# Recognition of an Mtc1 family protein by a helical minibinder

The target is an Mtc1 family protein from Actinomycetota, or possibly one domain of it.

Target sequence: MAWTWRFEKSDGTEVQPAVEPEEFSTQGDAESWIGEVWRELREGGADQVFLYEDGGRVYGPMSLHAEG

Its binding site centres on a helix that runs from the acidic Asp29 and Glu31, past Ile34, Gly35 and Trp38, to the basic Arg39 and Arg42. A loop bearing Met62, Leu64 and His65 lies alongside. The binder is a 90-residue miniprotein.

Starting design: SLEKILRMVEDLIYGIAALGDMLPFIISVLAKDIAKDIKEENLESSKIKQEIINKAESIIMNAKKPNQAEAILKDLREIRKILKKLIANQ

In silico complex, binder last:
Amino acid sequence: MAWTWRFEKSDGTEVQPAVEPEEFSTQGDAESWIGEVWRELREGGADQVFLYEDGGRVYGPMSLHAEG
Amino acid sequence: SLEKILRMVEDLIYGIAALGDMLPFIISVLAKDIAKDIKEENLESSKIKQEIINKAESIIMNAKKPNQAEAILKDLREIRKILKKLIANQ
């Protein structure tokens, strides 16, 4: 079972993340990782993220920008 | 470790209060991580552990609501105070 992140610009174009994720064995580990690196990902050009479990989208788009 | 948890709390406070960088998604995931990490800590006081967990759960709920930055900051600052005391007493 693999928890993975997908990274996009706001227009939906996939981007290479500034911090390369590993595959995570739990949702909690994936979420801990994003909470640690989200500013670096945003500064590296990612605008939004999606969480997947074994190819099934769990949630997203989740914006890396302030609400409003 | 308690130091890792304190760093997460301080990063949240700085992002919300200093930068105005409030991301409900990120606040929620970090508060869940705080609760998880404190549950795994070998703290002697179950009352102190539960107090931090309760405040983290309040933050998760308030992150889902509009205009809750002040309430979230209050809980974060209280968690920070508790963590600093725990670290100082190690």

Each trial makes one mutation in the working design, the best variant up to that point. All structures and binding outcomes here come from computation, and none has been measured.

## The binder's second helix

Trial 1 puts asparagine in place of Val29, which rests against the target's Glu31. Carrying this mutation, the modelled complex appears less stable than the starting design. No reliable pose emerges, so the cause is uncertain, but asparagine is a poor helix former and offers less nonpolar surface to the glutamate's carbon stem.

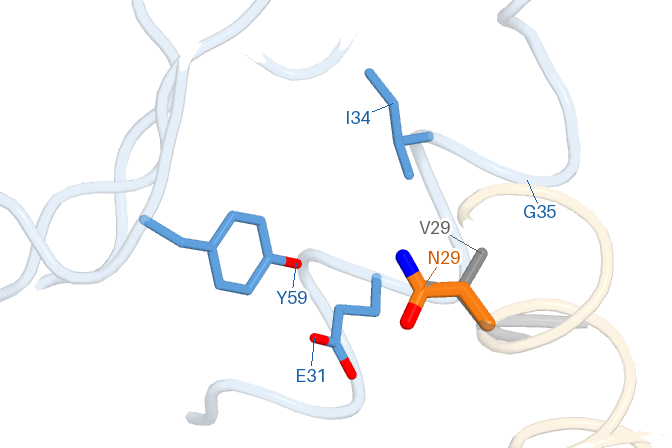
Asparagine (orange) in place of Val29 (gray), overlaid on the earlier pose, with target residues Glu31, Ile34, Gly35 and Tyr59 in blue. Each close-up shows one of several predicted models, with close polar atoms joined by dashes; the text goes by what most predictions agree on, which may be fewer bonds.

Trial 2 tries alanine in place of Ile26, which lies against the target's Trp38. Grafting it onto the working design is predicted to loosen its grip. The variant cannot be placed with confidence; a lone methyl group probably covers too little of the indole ring.

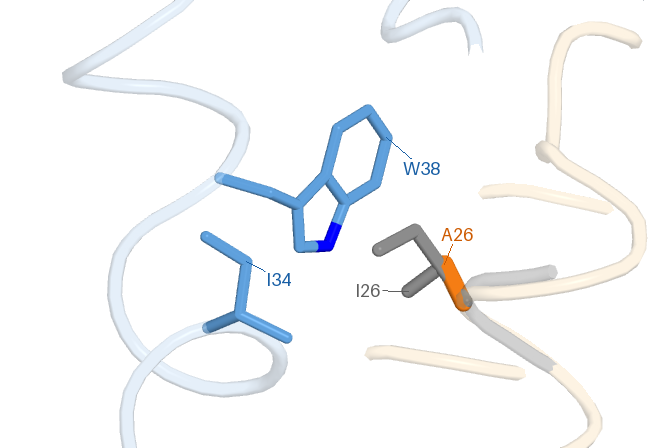
Alanine in place of Ile26, overlaid on the earlier pose beside the target's Ile34 and Trp38.

## The first helix along the target's helix

Trial 3 examines isoleucine in place of Asp11, which only grazes the target's Arg39. The prediction is greatly enhanced binding, and this variant becomes the working design. Ile11 packs against the target's Glu36, suggesting that a nonpolar group suits this acidic neighbourhood better than another negative charge.

The binder also shifts. Its Lys4 gains a salt bridge to the target's Asp29, while its Leu19 and Asp21 engage Arg39 through packing and a backbone hydrogen bond, respectively. Its Phe25 leaves the target's Trp5 and Tyr59, and its Leu30 leaves Gly35.

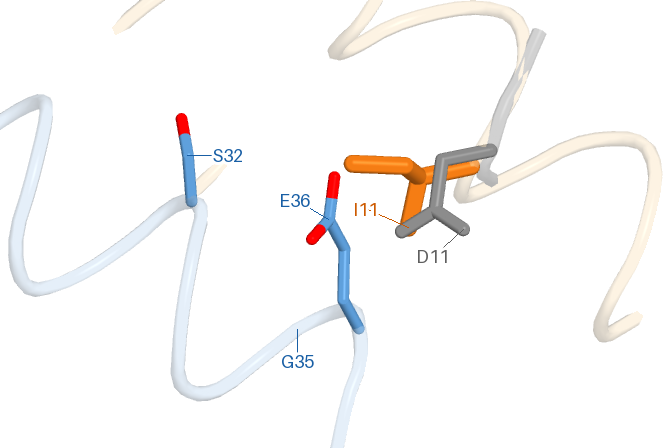
Isoleucine in place of Asp11, with the old binder overlaid on the new pose near the target's Ser32, Gly35 and Glu36.

Trial 4 concerns serine in place of Gly15, which makes only glancing contact with the target's Arg39. This variant's computed binding is far weaker than that of the working design. It yields no dependable pose, although one possibility is that the close approach of the helices leaves no room for a side chain.

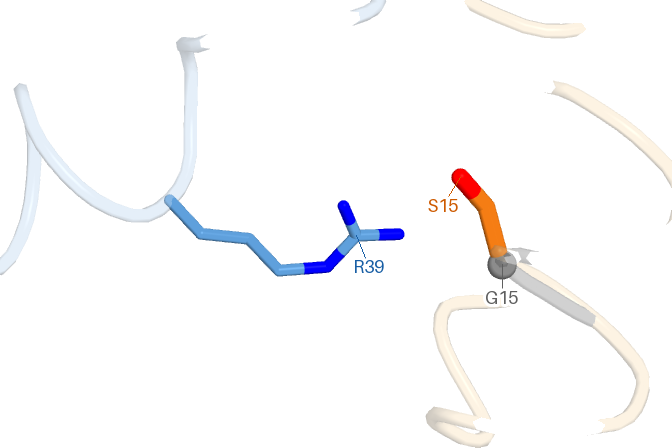
Serine in place of Gly15, overlaid on the earlier pose next to the target's Arg39.

## Trp38 and the charged ends of the site

Trial 5 puts tryptophan in place of Asp21. This binder loop residue leans on the target's Trp38, forms salt bridges with Arg39 and Arg42, and shares a backbone hydrogen bond with Arg39. With tryptophan, the predicted complex appears far less stable. Its geometry is unresolved, but a bulky, neutral ring presumably cannot stand in for a carboxylate between arginines.

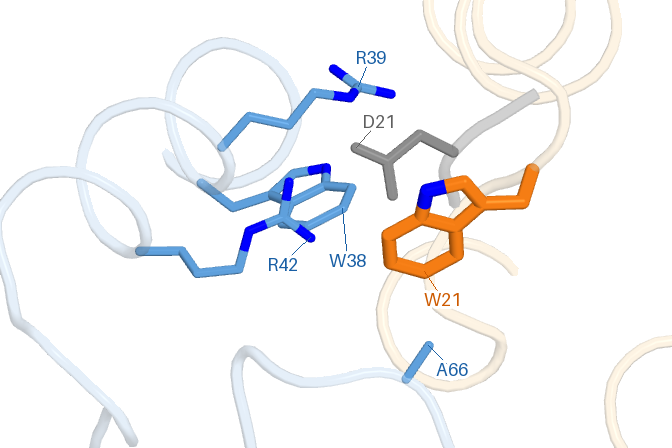
Tryptophan in place of Asp21, overlaid on the earlier pose among the target's Trp38, Arg39, Arg42 and Ala66.

Trial 6 tries leucine in place of Ile26, which now touches the target's Ile34, Gly35 and Trp38. The exchange greatly loosens the modelled grip, leaving no trustworthy pose. Leucine matches isoleucine in size but branches one carbon farther out, so this patch seems to select for shape as well as hydrophobicity.

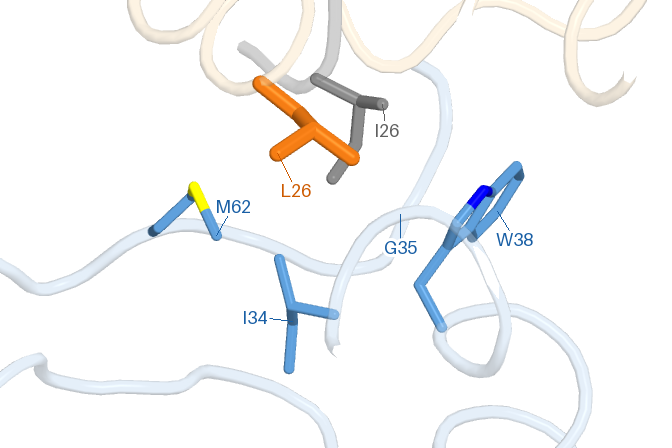
Leucine in place of Ile26, with the target's Ile34, Gly35, Trp38 and Met62.

Trial 7 looks at alanine in place of Lys4, the first-helix residue paired with the target's Asp29. The prediction is sharply reduced binding. Ala4 keeps no lasting contact with the target, which suggests that the salt bridge secures this end of the helix in the current pose.

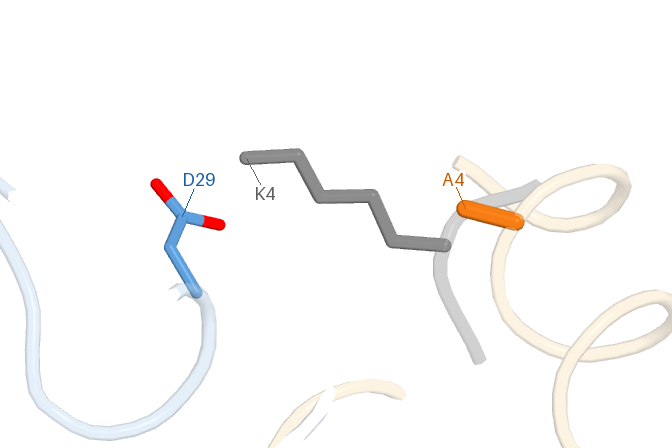
Alanine in place of Lys4, with the target's Asp29.

Trial 8 assesses phenylalanine in place of Asp21, the binder's link to the target's Trp38, Arg39 and Arg42. Binding is expected to be far weaker than that of the working design. As with tryptophan, no convincing arrangement is found, and lost charge pairing is the likely common cause.

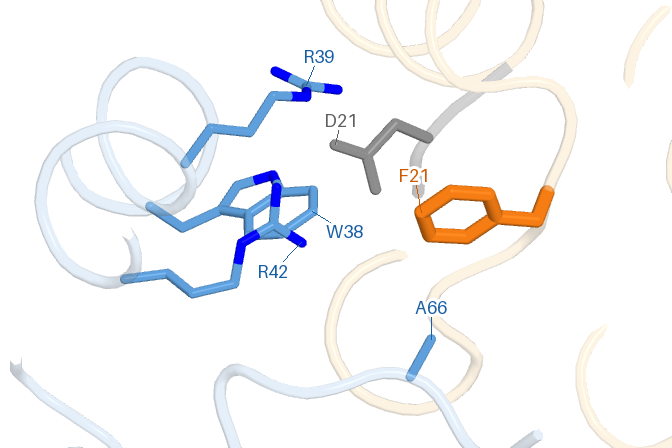
Phenylalanine in place of Asp21, overlaid on the earlier pose with the target's Trp38, Arg39, Arg42 and Ala66.

## The loop between the binder's helices

Trial 9 puts proline in place of Leu23, which contacts the target's Trp38, Leu64, His65 and Ala66. Carrying proline, the modelled complex appears more stable, and the mutation is kept. Pro23 retains these partners except Ala66, and its ring may hold the loop in a shape suited to binding.

The pose moves too. The binder's Asp21 gains a backbone hydrogen bond to Arg42, its Met22 meets Trp38, and its Phe25 regains Trp5. Along the first helix, Lys4, Ile11 and Leu19 release the target's Asp29, Glu36 and Arg39, respectively, so the value of those contacts seems to depend on the pose.

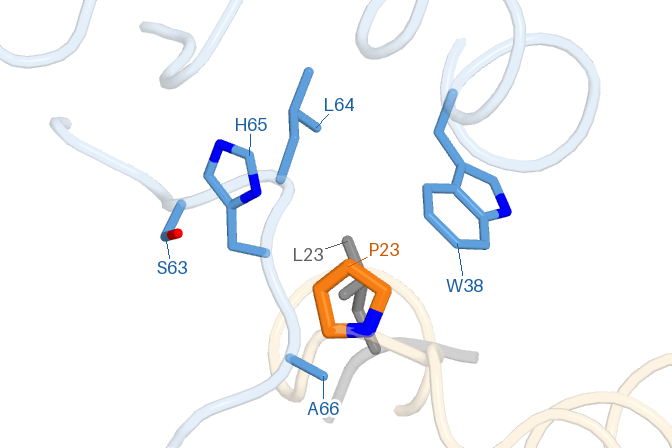
Proline in place of Leu23, with the target's Trp38, Ser63, Leu64, His65 and Ala66.

Trial 10 repeats phenylalanine in place of Asp21, which in the proline-bearing loop still bridges the target's Arg39 and Arg42. Grafting it onto the working design greatly weakens the predicted grip. This time the ring is seen against the target's Trp38, Arg42 and Ala66, but that packing apparently cannot repay the lost salt bridges and backbone hydrogen bond.

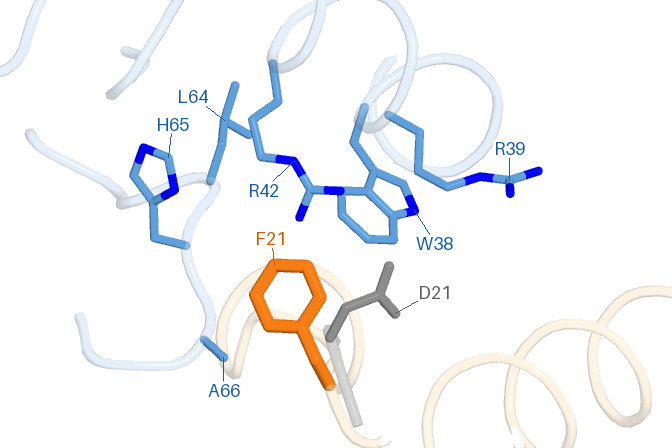
Phenylalanine in place of Asp21, with the target's Trp38, Arg39, Arg42, Leu64, His65 and Ala66.

Trial 11 examines glutamine in place of Asp21, facing the same target arginines. The computed result is much reduced binding. Gln21 only brushes the target's Trp38, Arg42 and Ala66. Since a polar amide fares poorly just as the aromatics do, the position probably needs negative charge, perhaps on a short side chain.

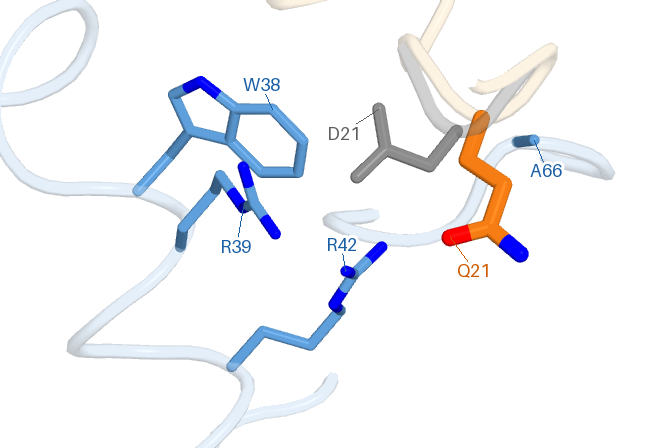
Glutamine in place of Asp21, with the target's Trp38, Arg39, Arg42 and Ala66.

## Opposite the target's Ser32 and Gly35

Trial 12 concerns methionine in place of Asp33, a second-helix residue that touches and hydrogen-bonds to the target's Ser32. Predicted binding is on par with that of the working design, which keeps its aspartate. Met33 lies against Ser32 without the hydrogen bond, so that bond either contributes little or is offset by nonpolar contact.

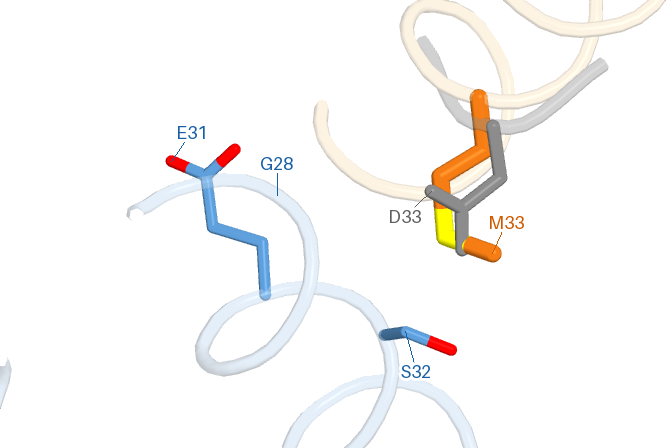
Methionine in place of Asp33, with the target's Gly28, Glu31 and Ser32.

Trial 13 puts alanine in place of Leu30, which covers the target's Gly35. The computed complex appears about as stable as before, and the mutation is not retained. Ala30 has no persistent partner, and the binder's Val29 loses touch with the target's Ile34. Both contacts are probably peripheral.

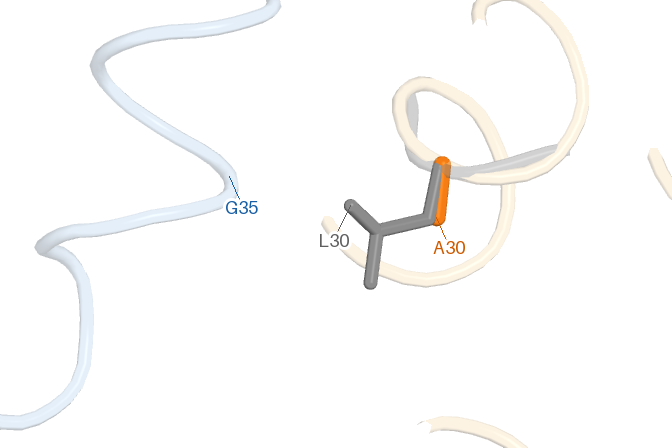
Alanine in place of Leu30, with the target's Gly35.

## Between the target's helix and its Met62 loop

Trial 14 tries glutamine in place of Phe25, which sits early in the second helix among the target's Trp5, Ile34, Val49, Tyr59 and Met62. Grafting it on improves the predicted grip, and it joins the working design.

Gln25 touches only Met62, and the binder settles differently. Its Lys4 again pairs with Asp29, and its Ile11 meets Ser32 and Gly35. Its Asp21 gives up the Arg39 salt bridge and the backbone hydrogen bond to Arg42, while its Val29 leaves Ile34. The local contacts do not explain the gain; removing the ring may let the first helix seat more closely.

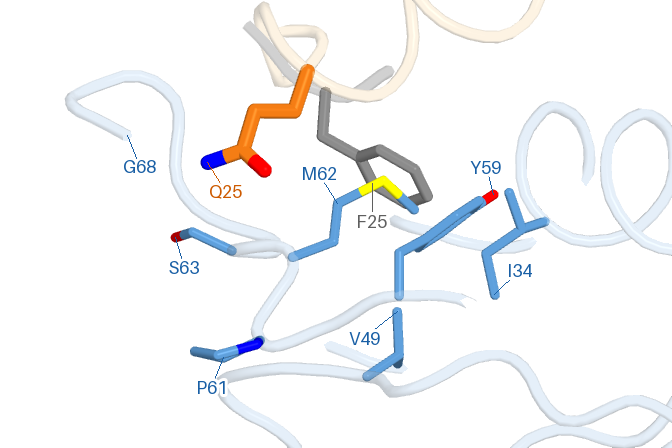
Glutamine in place of Phe25, with target residues including Ile34, Val49, Tyr59 and Met62.

Trial 15 looks at tyrosine in place of Ile26, now nestled against the target's Ile34, Trp38 and Met62. The prediction is a large loss of binding. Tyr26 keeps those partners, reaches Val49, Ser63 and Leu64, and hydrogen-bonds to the backbone of Met62 and Ser63. The binder's Pro23 gains Ala66, but its Met22 and Leu30 lose Gly35 and Glu31, respectively. The larger ring may disturb the surrounding fit, consistent with a need for isoleucine's shape.

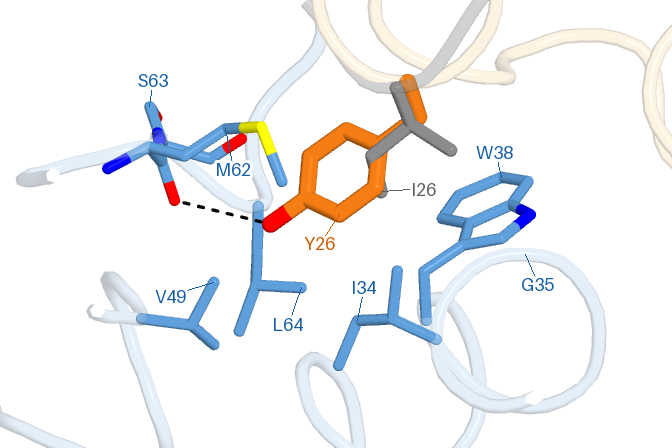
Tyrosine in place of Ile26, with target residues including Ile34, Trp38, Met62 and Ser63.

Trial 16 assesses glycine in place of Pro23, which rests on the target's Trp38, Leu64 and His65. This variant's modelled binding is far weaker than that of the working design, and its placement is uncertain. Glycine lacks the nonpolar surface that both leucine and proline supply, and it probably leaves the loop too flexible.

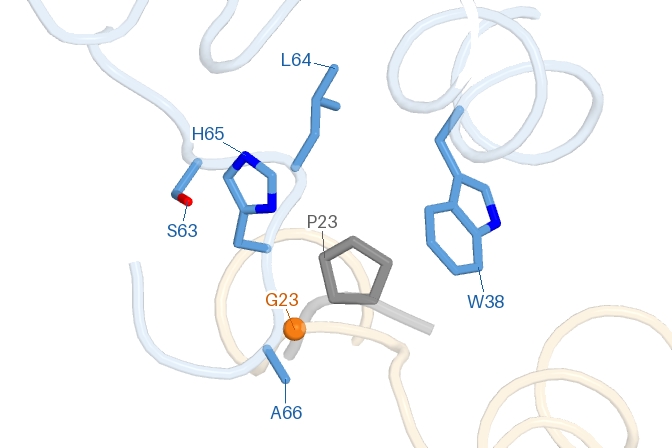
Glycine in place of Pro23, with the target's Trp38, Ser63, Leu64, His65 and Ala66.

## The interface as a whole

The best design carries isoleucine in place of Asp11, proline in place of Leu23 and glutamine in place of Phe25. It is predicted to bind far better than the starting design, and its interface is modelled with confidence.

Final design: SLEKILRMVEILIYGIAALGDMPPQIISVLAKDIAKDIKEENLESSKIKQEIINKAESIIMNAKKPNQAEAILKDLREIRKILKKLIANQ

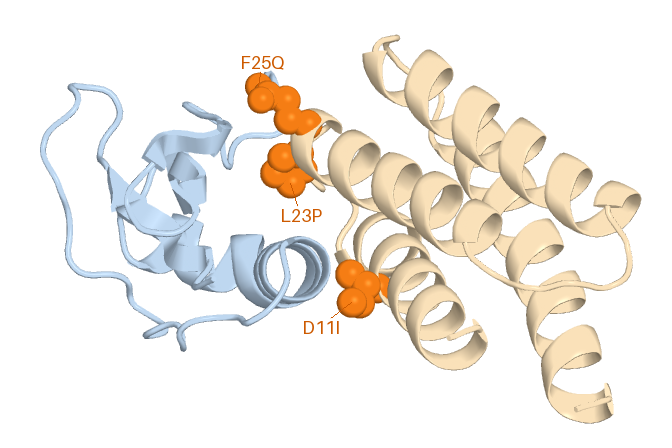
The final complex, with the target in pale blue, the binder in pale orange and the side chains that differ from the start as orange spheres.

The predictions favor a binder that surrounds the target's Trp38 with its loop and the start of its second helix. That means aspartate at position 21 facing Arg42, proline at 23 against Trp38, Leu64 and His65, and isoleucine at 26 against Ile34, Trp38 and Met62. Along the first helix they favor lysine at 4 opposite Asp29, nonpolar isoleucine at 11, and glycine over serine at 15. Glutamine is preferred to phenylalanine at 25 and valine to asparagine at 29, while positions 30 and 33 tolerate the replacements tried.

The same predictions argue against removing the charge at binder position 4 or 21, making the loop flexible at 23, or altering the size or branching at 26. They also counsel against choosing an aromatic ring merely because it touches more of the target: at 21, 25 and 26, a smaller side chain gives better computed binding.